The target is a bacterial DUF5615 domain-containing protein, or possibly one domain of it. Its binding site is the edge of its C-terminal strand, together with the helices on either side.

Target sequence: MKFLIDAQLPRRFCDWLALAGHDALHTLDLPMGNRTTDAEIIEFADGQDRIVVTKDDDFVQSHLVHGQPRRLLLVATGNISNRELEILMNKNLLNITTALDTSHYVEVGREKLVCHG

Starting minibinder, 67 residues: MNLVIYHYDPRKRRRKLQDGIREIKAMGLKSKKLEARLIRKLFEKVKKVEDEEVAEEEVKVRRRLAQ

Modelled complex:
């Protein structure tokens, strides 16, 4: 699968996905780097058929109201260490990517996975 | 250990947001800051209702698994 990781998530998130065989880019690696706007993130991701991965509910609002980003993974874990996030993602990545095959909007929490649609 | 998987239909939330935004814009408010604040409050209210619905479904799923 192809992903674009929002700047609020660690760069290492891309490494976790890459080790599992996925194509992951981080927002800081885009031409505008730390100045990349939400609109630019959406345009880049949808233009390359990438799933936007974010902790920011503003992307959920845009997805629901405007259909953009077309595909979204919301990390709805609350405050979580990078180590705990790594463990959560590695243990559940197959379930998460399976959910993303059939749902354009998925939330991953500490104890649950929510498929919207 | 796999996460518990829940399914939710986003169409109702989407319609509530679209309708609410249309109503706020129809107010003709002169302040863009006030308009944005009302839209944000609308989003938070709709999200809270959805979160409550998901939590209710969690209780039902847990009861079934506890048999």
């Amino acid at each position: 699968m192809k992903f674009l990781i929002d700047a609020q998530l660690p760069r290492r998130f891309c490494d976790w996905l890459a080790l599992a065989g996925h194509d992951a880019l981080h927002t800081l690696d885009l031409p505008m780097g730390n100045r990349t706007t939400d609109a630019e993130i959406i345009e880049f991701a949808d233009g390359q058929d990438r799933i936007v991965v974010t902790k920011d509910d503003d992307f959920v609002q845009s997805h629901l109201v405007h259909g953009q980003p077309r595909r979204l993974l919301l990390v709805a874990t609350g405050n979580i260490s990078n180590r705990e996030l790594e463990i959560l993602m590695n243990k559940n990545l197959l379930n998460i990517t399976t959910a993303l095959d059939t749902s354009h909007y998925v939330e991953v929490g500490r104890e649950k996975l929510v498929c919207h649609g | 250990m796999n996460l518990v998987i829940y399914h939710y239909d986003p169409r109702k939330r989407r319609r509530k947001l679209q309708d609410g935004i249309r109503e706020i814009k129809a107010m003709g408010l002169k302040s863009k800051k006030l308009e944005a604040r009302l839209i944000r409050k609308l989003f938070e209210k709709v999200k809270k209702v959805e979160d409550e619905e998901v939590a209710e479904e969690e209780v039902k799923v847990r009861r079934r698994l506890a048999q």

The binder's short strand pairs with target residues Glu111 to Gly117, while its two helices meet the target helix running from Asp57 to Val65. All structures and binding effects here, however reasonable they look, are computed rather than measured. Each candidate is ranked against the parent sequence, meaning the best design so far, and every mutation is in the binder.

Pro10Ile changes a proline in the first helix that rests against target His116 and Gly117. The variant's predicted grip on the target is tighter than before, and it becomes the parent sequence. Ile10 keeps those contacts, reaches target Leu64 and forms a backbone hydrogen bond with Gly117. Proline has no amide hydrogen to donate, so replacing it probably lets the strand pairing extend.

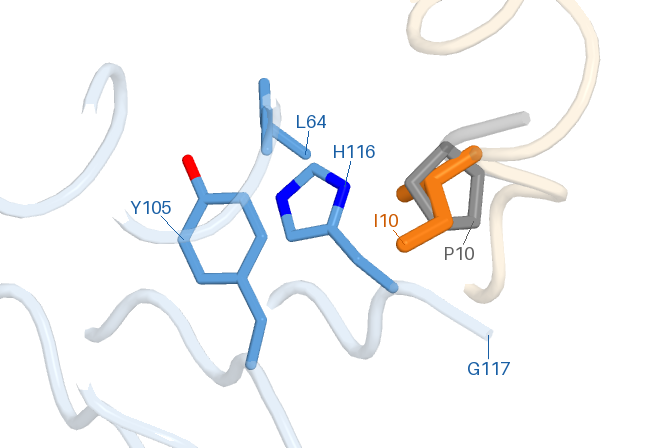
Pro10Ile, with the old side chain in gray, the new one in orange, and target Leu64, Tyr105, His116 and Gly117 in blue. In every panel, a dashed line is a polar contact in that particular model; some don't hold up in repeat predictions, and the text doesn't count them.

Arg14Tyr replaces a first-helix arginine that hydrogen-bonds to the backbone of target Leu64. Should this mutation be made, recognition of the target is expected to deteriorate, so the parent sequence stands. Tyr14 only grazes Leu64, and binder Ile10 loses its backbone bond to target Gly117. A stiff aromatic ring may fit this end of the target helix less well than a flexible polar chain.

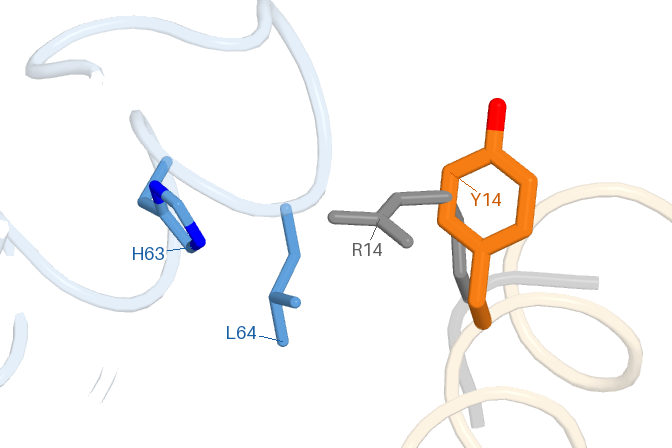
Arg14Tyr beside target His63 and Leu64.

Asn2Leu alters the N-terminal loop, where the asparagine only brushes target Lys91 and Asn92. Checked in silico, it looks like a wash and is not kept. Leucine makes the same faint contact, which suggests that the position is too exposed for a hydrophobic side chain to bury much surface.

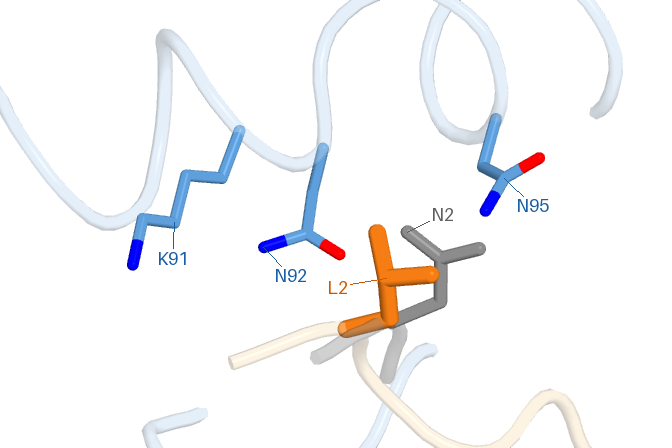
Asn2Leu near target Lys91, Asn92 and Asn95.

Arg62Glu reverses the charge of a second-helix residue that forms a salt bridge with target Glu111. Against the target, this candidate is predicted to perform on par with the parent sequence, which stays. Glu62 has no lasting contact with the target. The bridge probably contributes little, as is common for ion pairs surrounded by water.

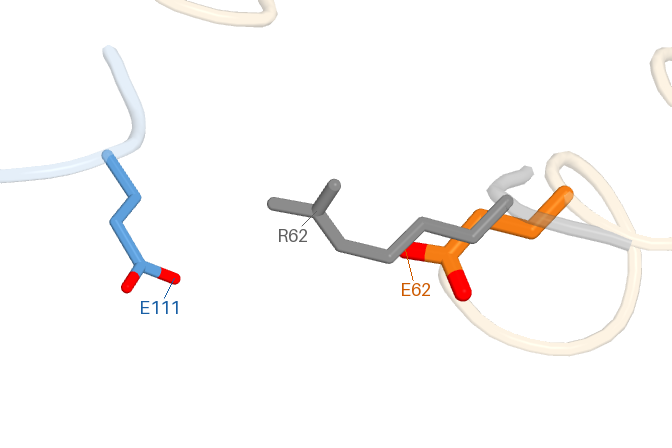
Arg62Glu and target Glu111.

His7Asn shrinks a strand residue that lies against target Cys115. The variant's modelled grip is no tighter or looser than before, and it is set aside. Asn7 hardly reaches Cys115, so this stretch of strand seems to rely more on its backbone pairing than on the histidine ring.

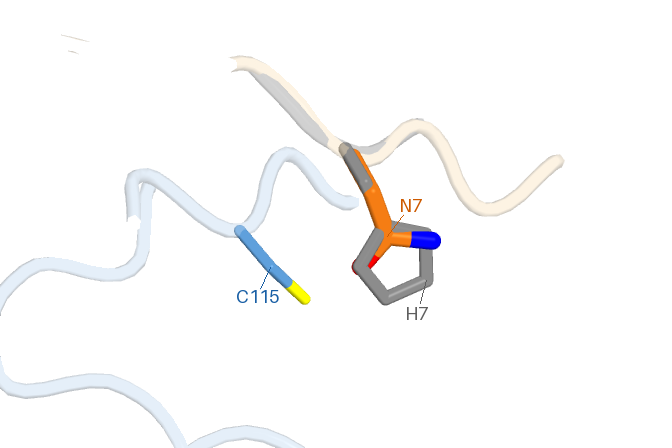
His7Asn next to target Cys115.

Tyr6Val replaces a strand tyrosine that leans on target Lys112 while its backbone pairs with target Leu113 and Cys115. With this mutation, predicted recognition of the target improves greatly, and the candidate becomes the parent sequence. Val6 keeps the backbone bonds but gives up the Lys112 contact in this model, while binder Val54 and Glu58 settle against target Val114 and Lys112, respectively. Beta-branched valine favors strand geometry, and its smaller size may also let the second helix approach the target.

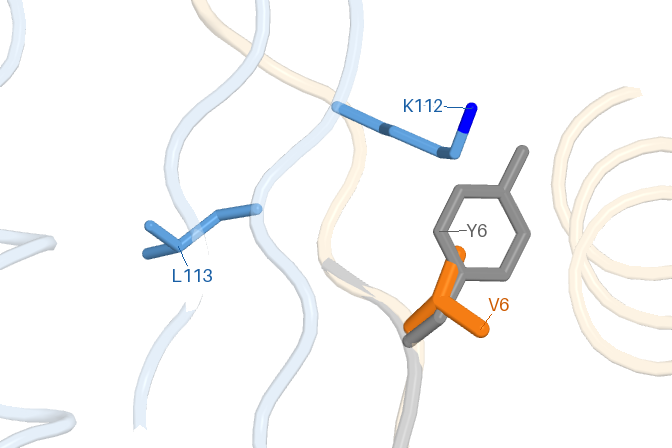
Tyr6Val with target Lys112 and Leu113.

Leu3Ile reshapes a loop residue nestled among target Leu88, Asn92, Glu111, Lys112 and Leu113, with its backbone hydrogen-bonded to Asn92. In silico, the swap looks neutral, and leucine stays. Ile3 loses the Leu88 contact and the hydrogen bond but holds the rest, apparently enough for a side chain of the same size and chemistry to serve.

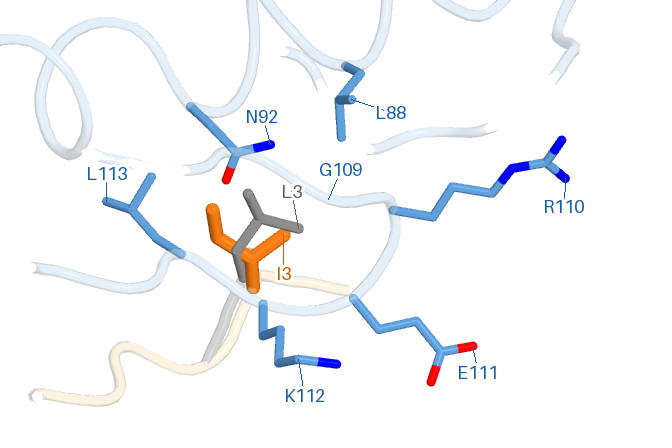
Leu3Ile among target Leu88, Asn92, Glu111, Lys112 and Leu113.

Phe43Pro substitutes a second-helix phenylalanine that sits against target Gln61. The candidate is predicted to perform worse against the target than the parent sequence and is dropped. Pro43 still touches Gln61, but binder Leu17 and Ile21 lose their hold on target Leu64 and Val65, respectively. A proline within a helix interrupts its hydrogen bonding, and the distortion plausibly spreads to the neighboring helix.

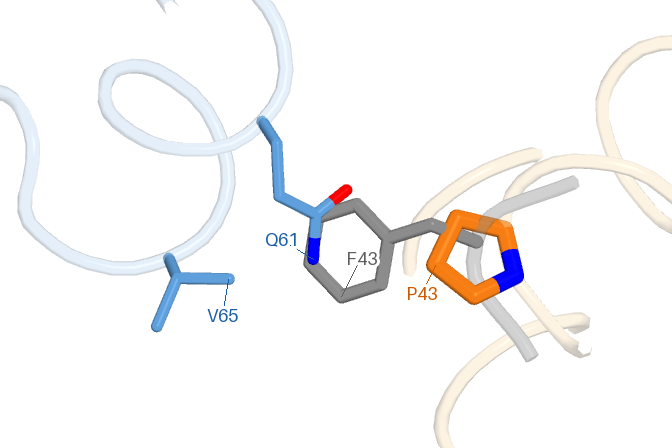
Phe43Pro near target Gln61 and Val65.

Ile10His exchanges the isoleucine that now touches target Leu64, Tyr105, His116 and Gly117 and pairs with the Gly117 backbone. The variant's computed grip is about as tight as before, so isoleucine is retained. His10 loses Tyr105, keeps the backbone pairing and adds a side-chain hydrogen bond to the Gly117 backbone. That such different residues do equally well suggests their advantage over proline lies mainly in the backbone amide.

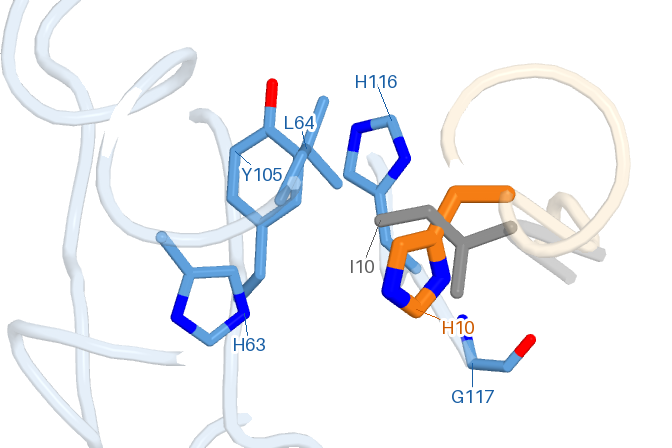
Ile10His with target His63, Leu64, Tyr105, His116 and Gly117.

Ile21Val trims a methyl group from a first-helix residue in contact with target Val65. Once it is made, recognition of the target is predicted to improve by a wide margin, and the mutation is carried forward. Val21 still meets Val65, and binder Leu17 now joins it. Binder Gln18 gains a hydrogen bond to the backbone of target Leu64, while binder Arg14 shifts its bond from there to target His63. The shorter side chain may let the whole helix seat more snugly.

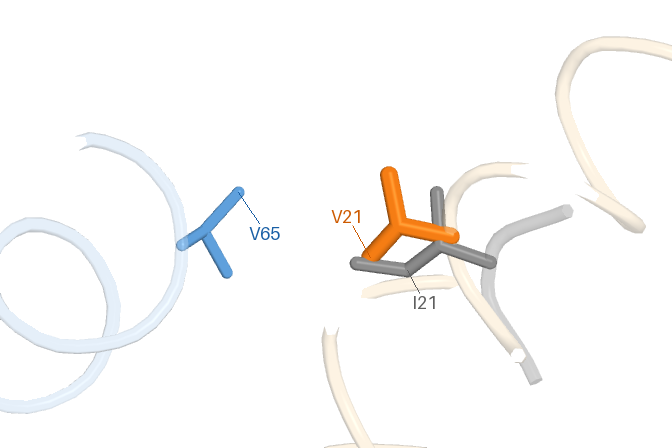
Ile21Val against target Val65.

Glu44Leu replaces a second-helix glutamate that has no stable contact with the target. Checked computationally, it looks like a binder upgrade and joins the parent sequence. Leu44 only skims target Asp57, so direct packing hardly explains the gain. Removing a negative charge near target Asp57 and Asp58 may help, as may leucine's preference for helices. Elsewhere, binder Arg40 gains a hydrogen bond to target Gln61, and binder Arg14 now bonds to the backbone of target His63 and Leu64.

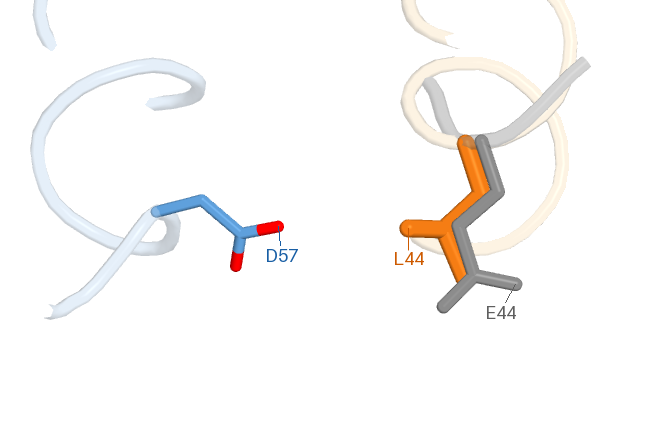
Glu44Leu near target Asp57.

Leu3Ile comes up again in the updated parent sequence, where the leucine still contacts target Leu88, Asn92 and Glu111 through Leu113. Its predicted performance against the target matches that of the parent sequence, which is unchanged. This time Ile3 keeps all of the packing, Leu88 included, and loses only the backbone hydrogen bond to Asn92. The pocket appears to accept either isomer.

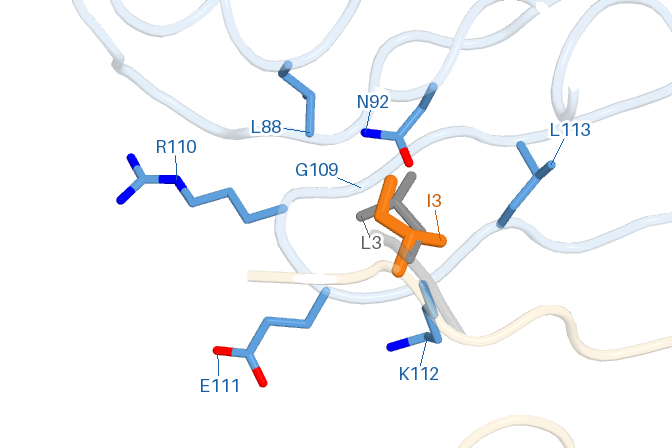
Leu3Ile surrounded by target Leu88, Asn92 and Gly109 through Leu113.

Met1Gln changes the binder's first residue, whose backbone hydrogen-bonds to target Asn92. The variant is expected to grip the target neither more nor less tightly, and methionine remains. Gln1 lacks that bond and makes only glancing contact with target Lys91 and Asn92. The chain end is probably too mobile for its contacts to count for much.

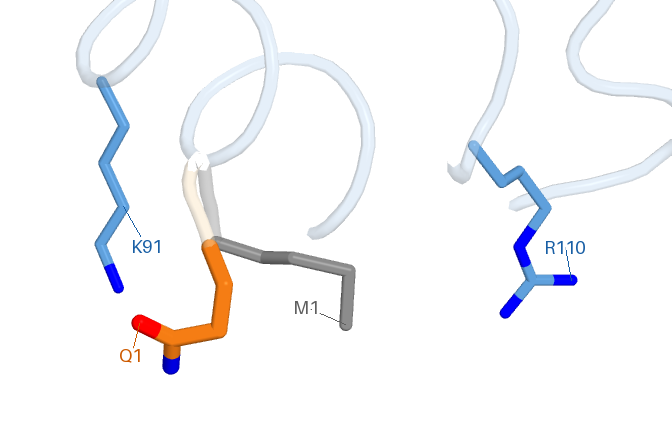
Met1Gln near target Lys91 and Arg110.

Gln18Trp puts a large aromatic in place of the first-helix glutamine that hydrogen-bonds to the backbone of target Leu64. Should it be made, recognition is predicted to continue unaltered, and it is not adopted. Trp18 bonds to the same backbone, presumably through its indole nitrogen. Either donor seems adequate, and the ring finds no additional packing.

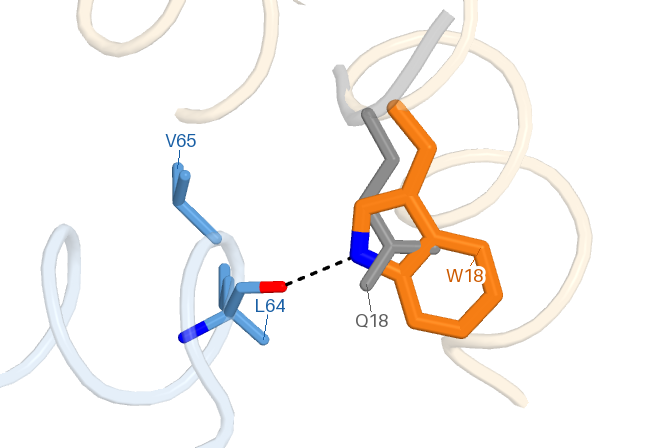
Gln18Trp beside target Leu64 and Val65.

Phe43Tyr adds a hydroxyl to the ring that now lies across target Asp57, Val60 and Gln61. In silico this looks like an even trade, so phenylalanine stays. Tyr43 preserves the packing and hydrogen-bonds to Asp57, a bond that may only repay the cost of displacing water. Unlike proline, both aromatics can cover this patch without straining the helix.

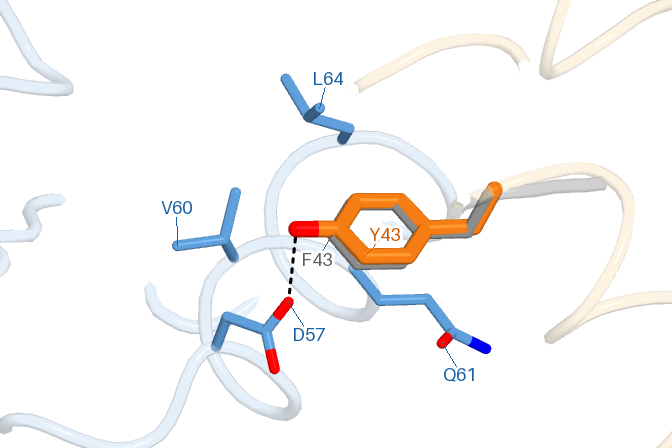
Phe43Tyr with target Asp57, Val60, Gln61 and Leu64.

Glu58Ala removes a second-helix glutamate that lies along target Lys112 and forms a salt bridge with it, but also sits near the like charge of target Glu111. The candidate's modelled performance is level with the parent sequence, and it is not taken up. Ala58 scarcely meets Lys112, and binder Val6 loses the contact it had regained there. Lost attraction and relieved repulsion may roughly cancel.

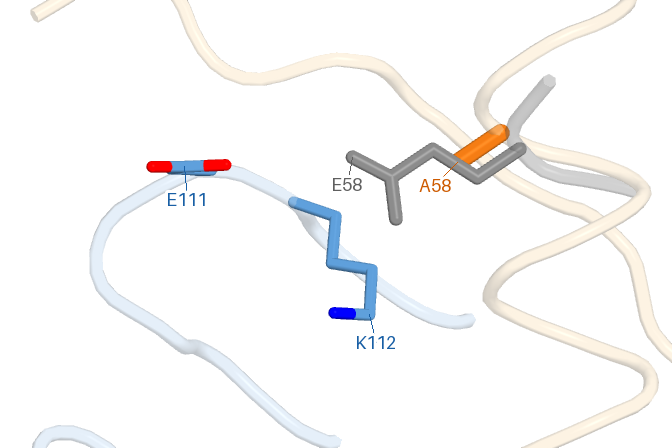
Glu58Ala beside target Glu111 and Lys112.

Arg64Lys swaps a residue near the binder's C-terminus that makes no persistent contact with the target. The predicted grip is the same as before, and arginine is kept. The lysine does not engage the target either, and a change that conserves charge away from the interface would be expected to matter little.

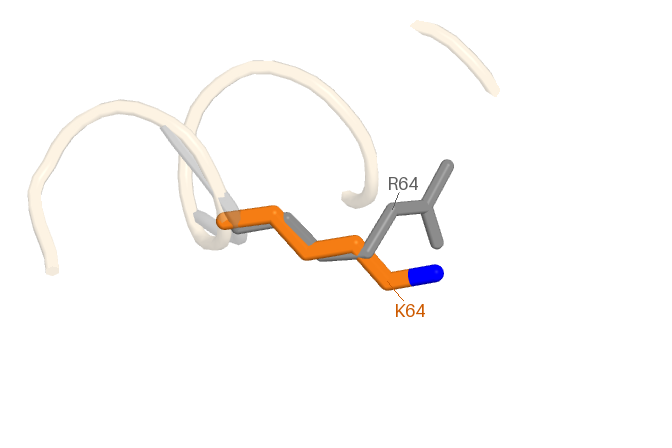
Arg64Lys in the binder, with no target residue close enough to be drawn.

Arg14Gln shortens and neutralizes the arginine that now presses on target Leu64 and hydrogen-bonds to the backbone of target His63 and Leu64. With this mutation, recognition is expected to carry on much as before, so the parent sequence holds. Gln14 gives up the His63 bond but keeps both the packing and the bond at Leu64. A flexible donor apparently suffices, even without a positive charge.

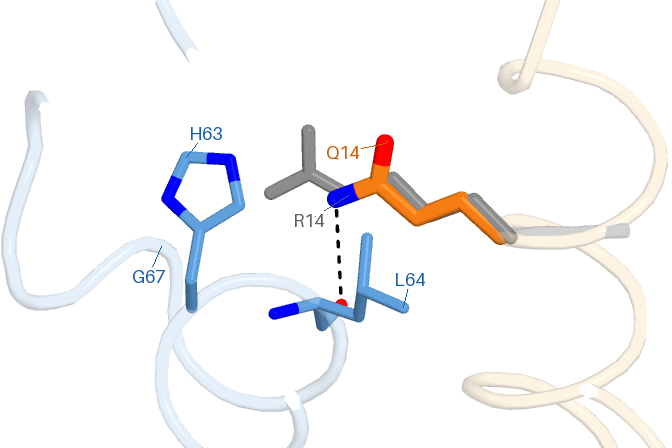
Arg14Gln near target His63, Leu64 and Gly67.

Arg14Trp places an indole at the same position, where arginine engages target His63 and Leu64. Against the target, this candidate is predicted to fare worse than the parent sequence and is discarded. Trp14 touches Leu64 and bonds to its backbone just as glutamine does, so the contacts alone do not explain the decline. Taken with the tyrosine result, it suggests that bulky, rigid rings are awkward here.

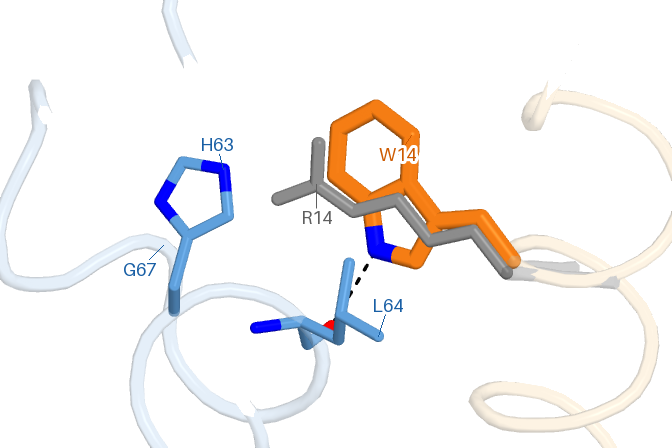
Arg14Trp near target His63, Leu64 and Gly67.

The best design overall is Tyr6Val/Pro10Ile/Ile21Val/Glu44Leu. It ranks far above the starting design in predicted binding, and its interface is modelled with confidence.

Final sequence: MNLVIVHYDIRKRRRKLQDGVREIKAMGLKSKKLEARLIRKLFLKVKKVEDEEVAEEEVKVRRRLAQ

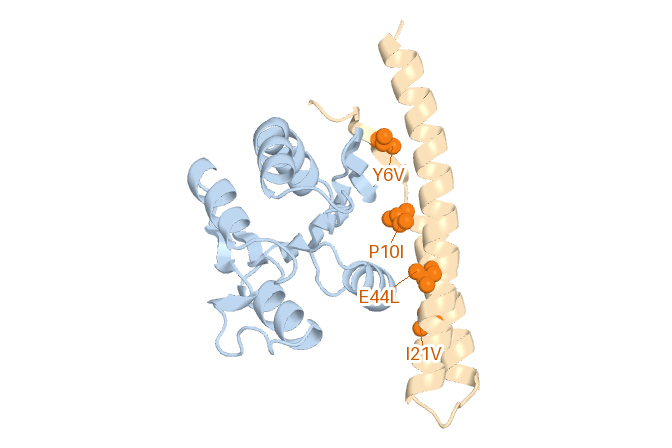
The whole final complex, with the target in pale blue, the binder in pale orange and the side chains that differ from the start as orange spheres.

For this target, the predictions favor a binder that pairs its backbone along target Glu111 to Gly117, using binder positions 4, 6, 8 and 10. Position 6 does much better with a compact, beta-branched valine than with tyrosine. Position 10 appears to need a free backbone amide, which isoleucine and histidine both supply. Just ahead of the strand, either leucine or isoleucine at position 3 fills the pocket by target Leu88, Asn92 and Leu113.

Around target Leu64 and Val65, the predictions favor close hydrophobic packing from binder Leu17 and Val21, with valine clearly preferred to isoleucine at 21. Hydrogen-bond donors address the target backbone nearby: flexible arginine or glutamine at binder position 14, and glutamine or tryptophan at 18. Near target Asp57, Val60 and Gln61, the favored binder residues are an aromatic at 43 and leucine rather than glutamate at 44.

The choices to avoid, on these predictions, are proline at binder position 10 or 43, tyrosine at 6, a large aromatic at 14 and glutamate at 44. The mutations tried at binder positions 1, 2, 7, 58, 62 and 64 make little predicted difference, even where they remove a salt bridge, which suggests that backbone pairing and close fit matter more here than any one of those charge pairs.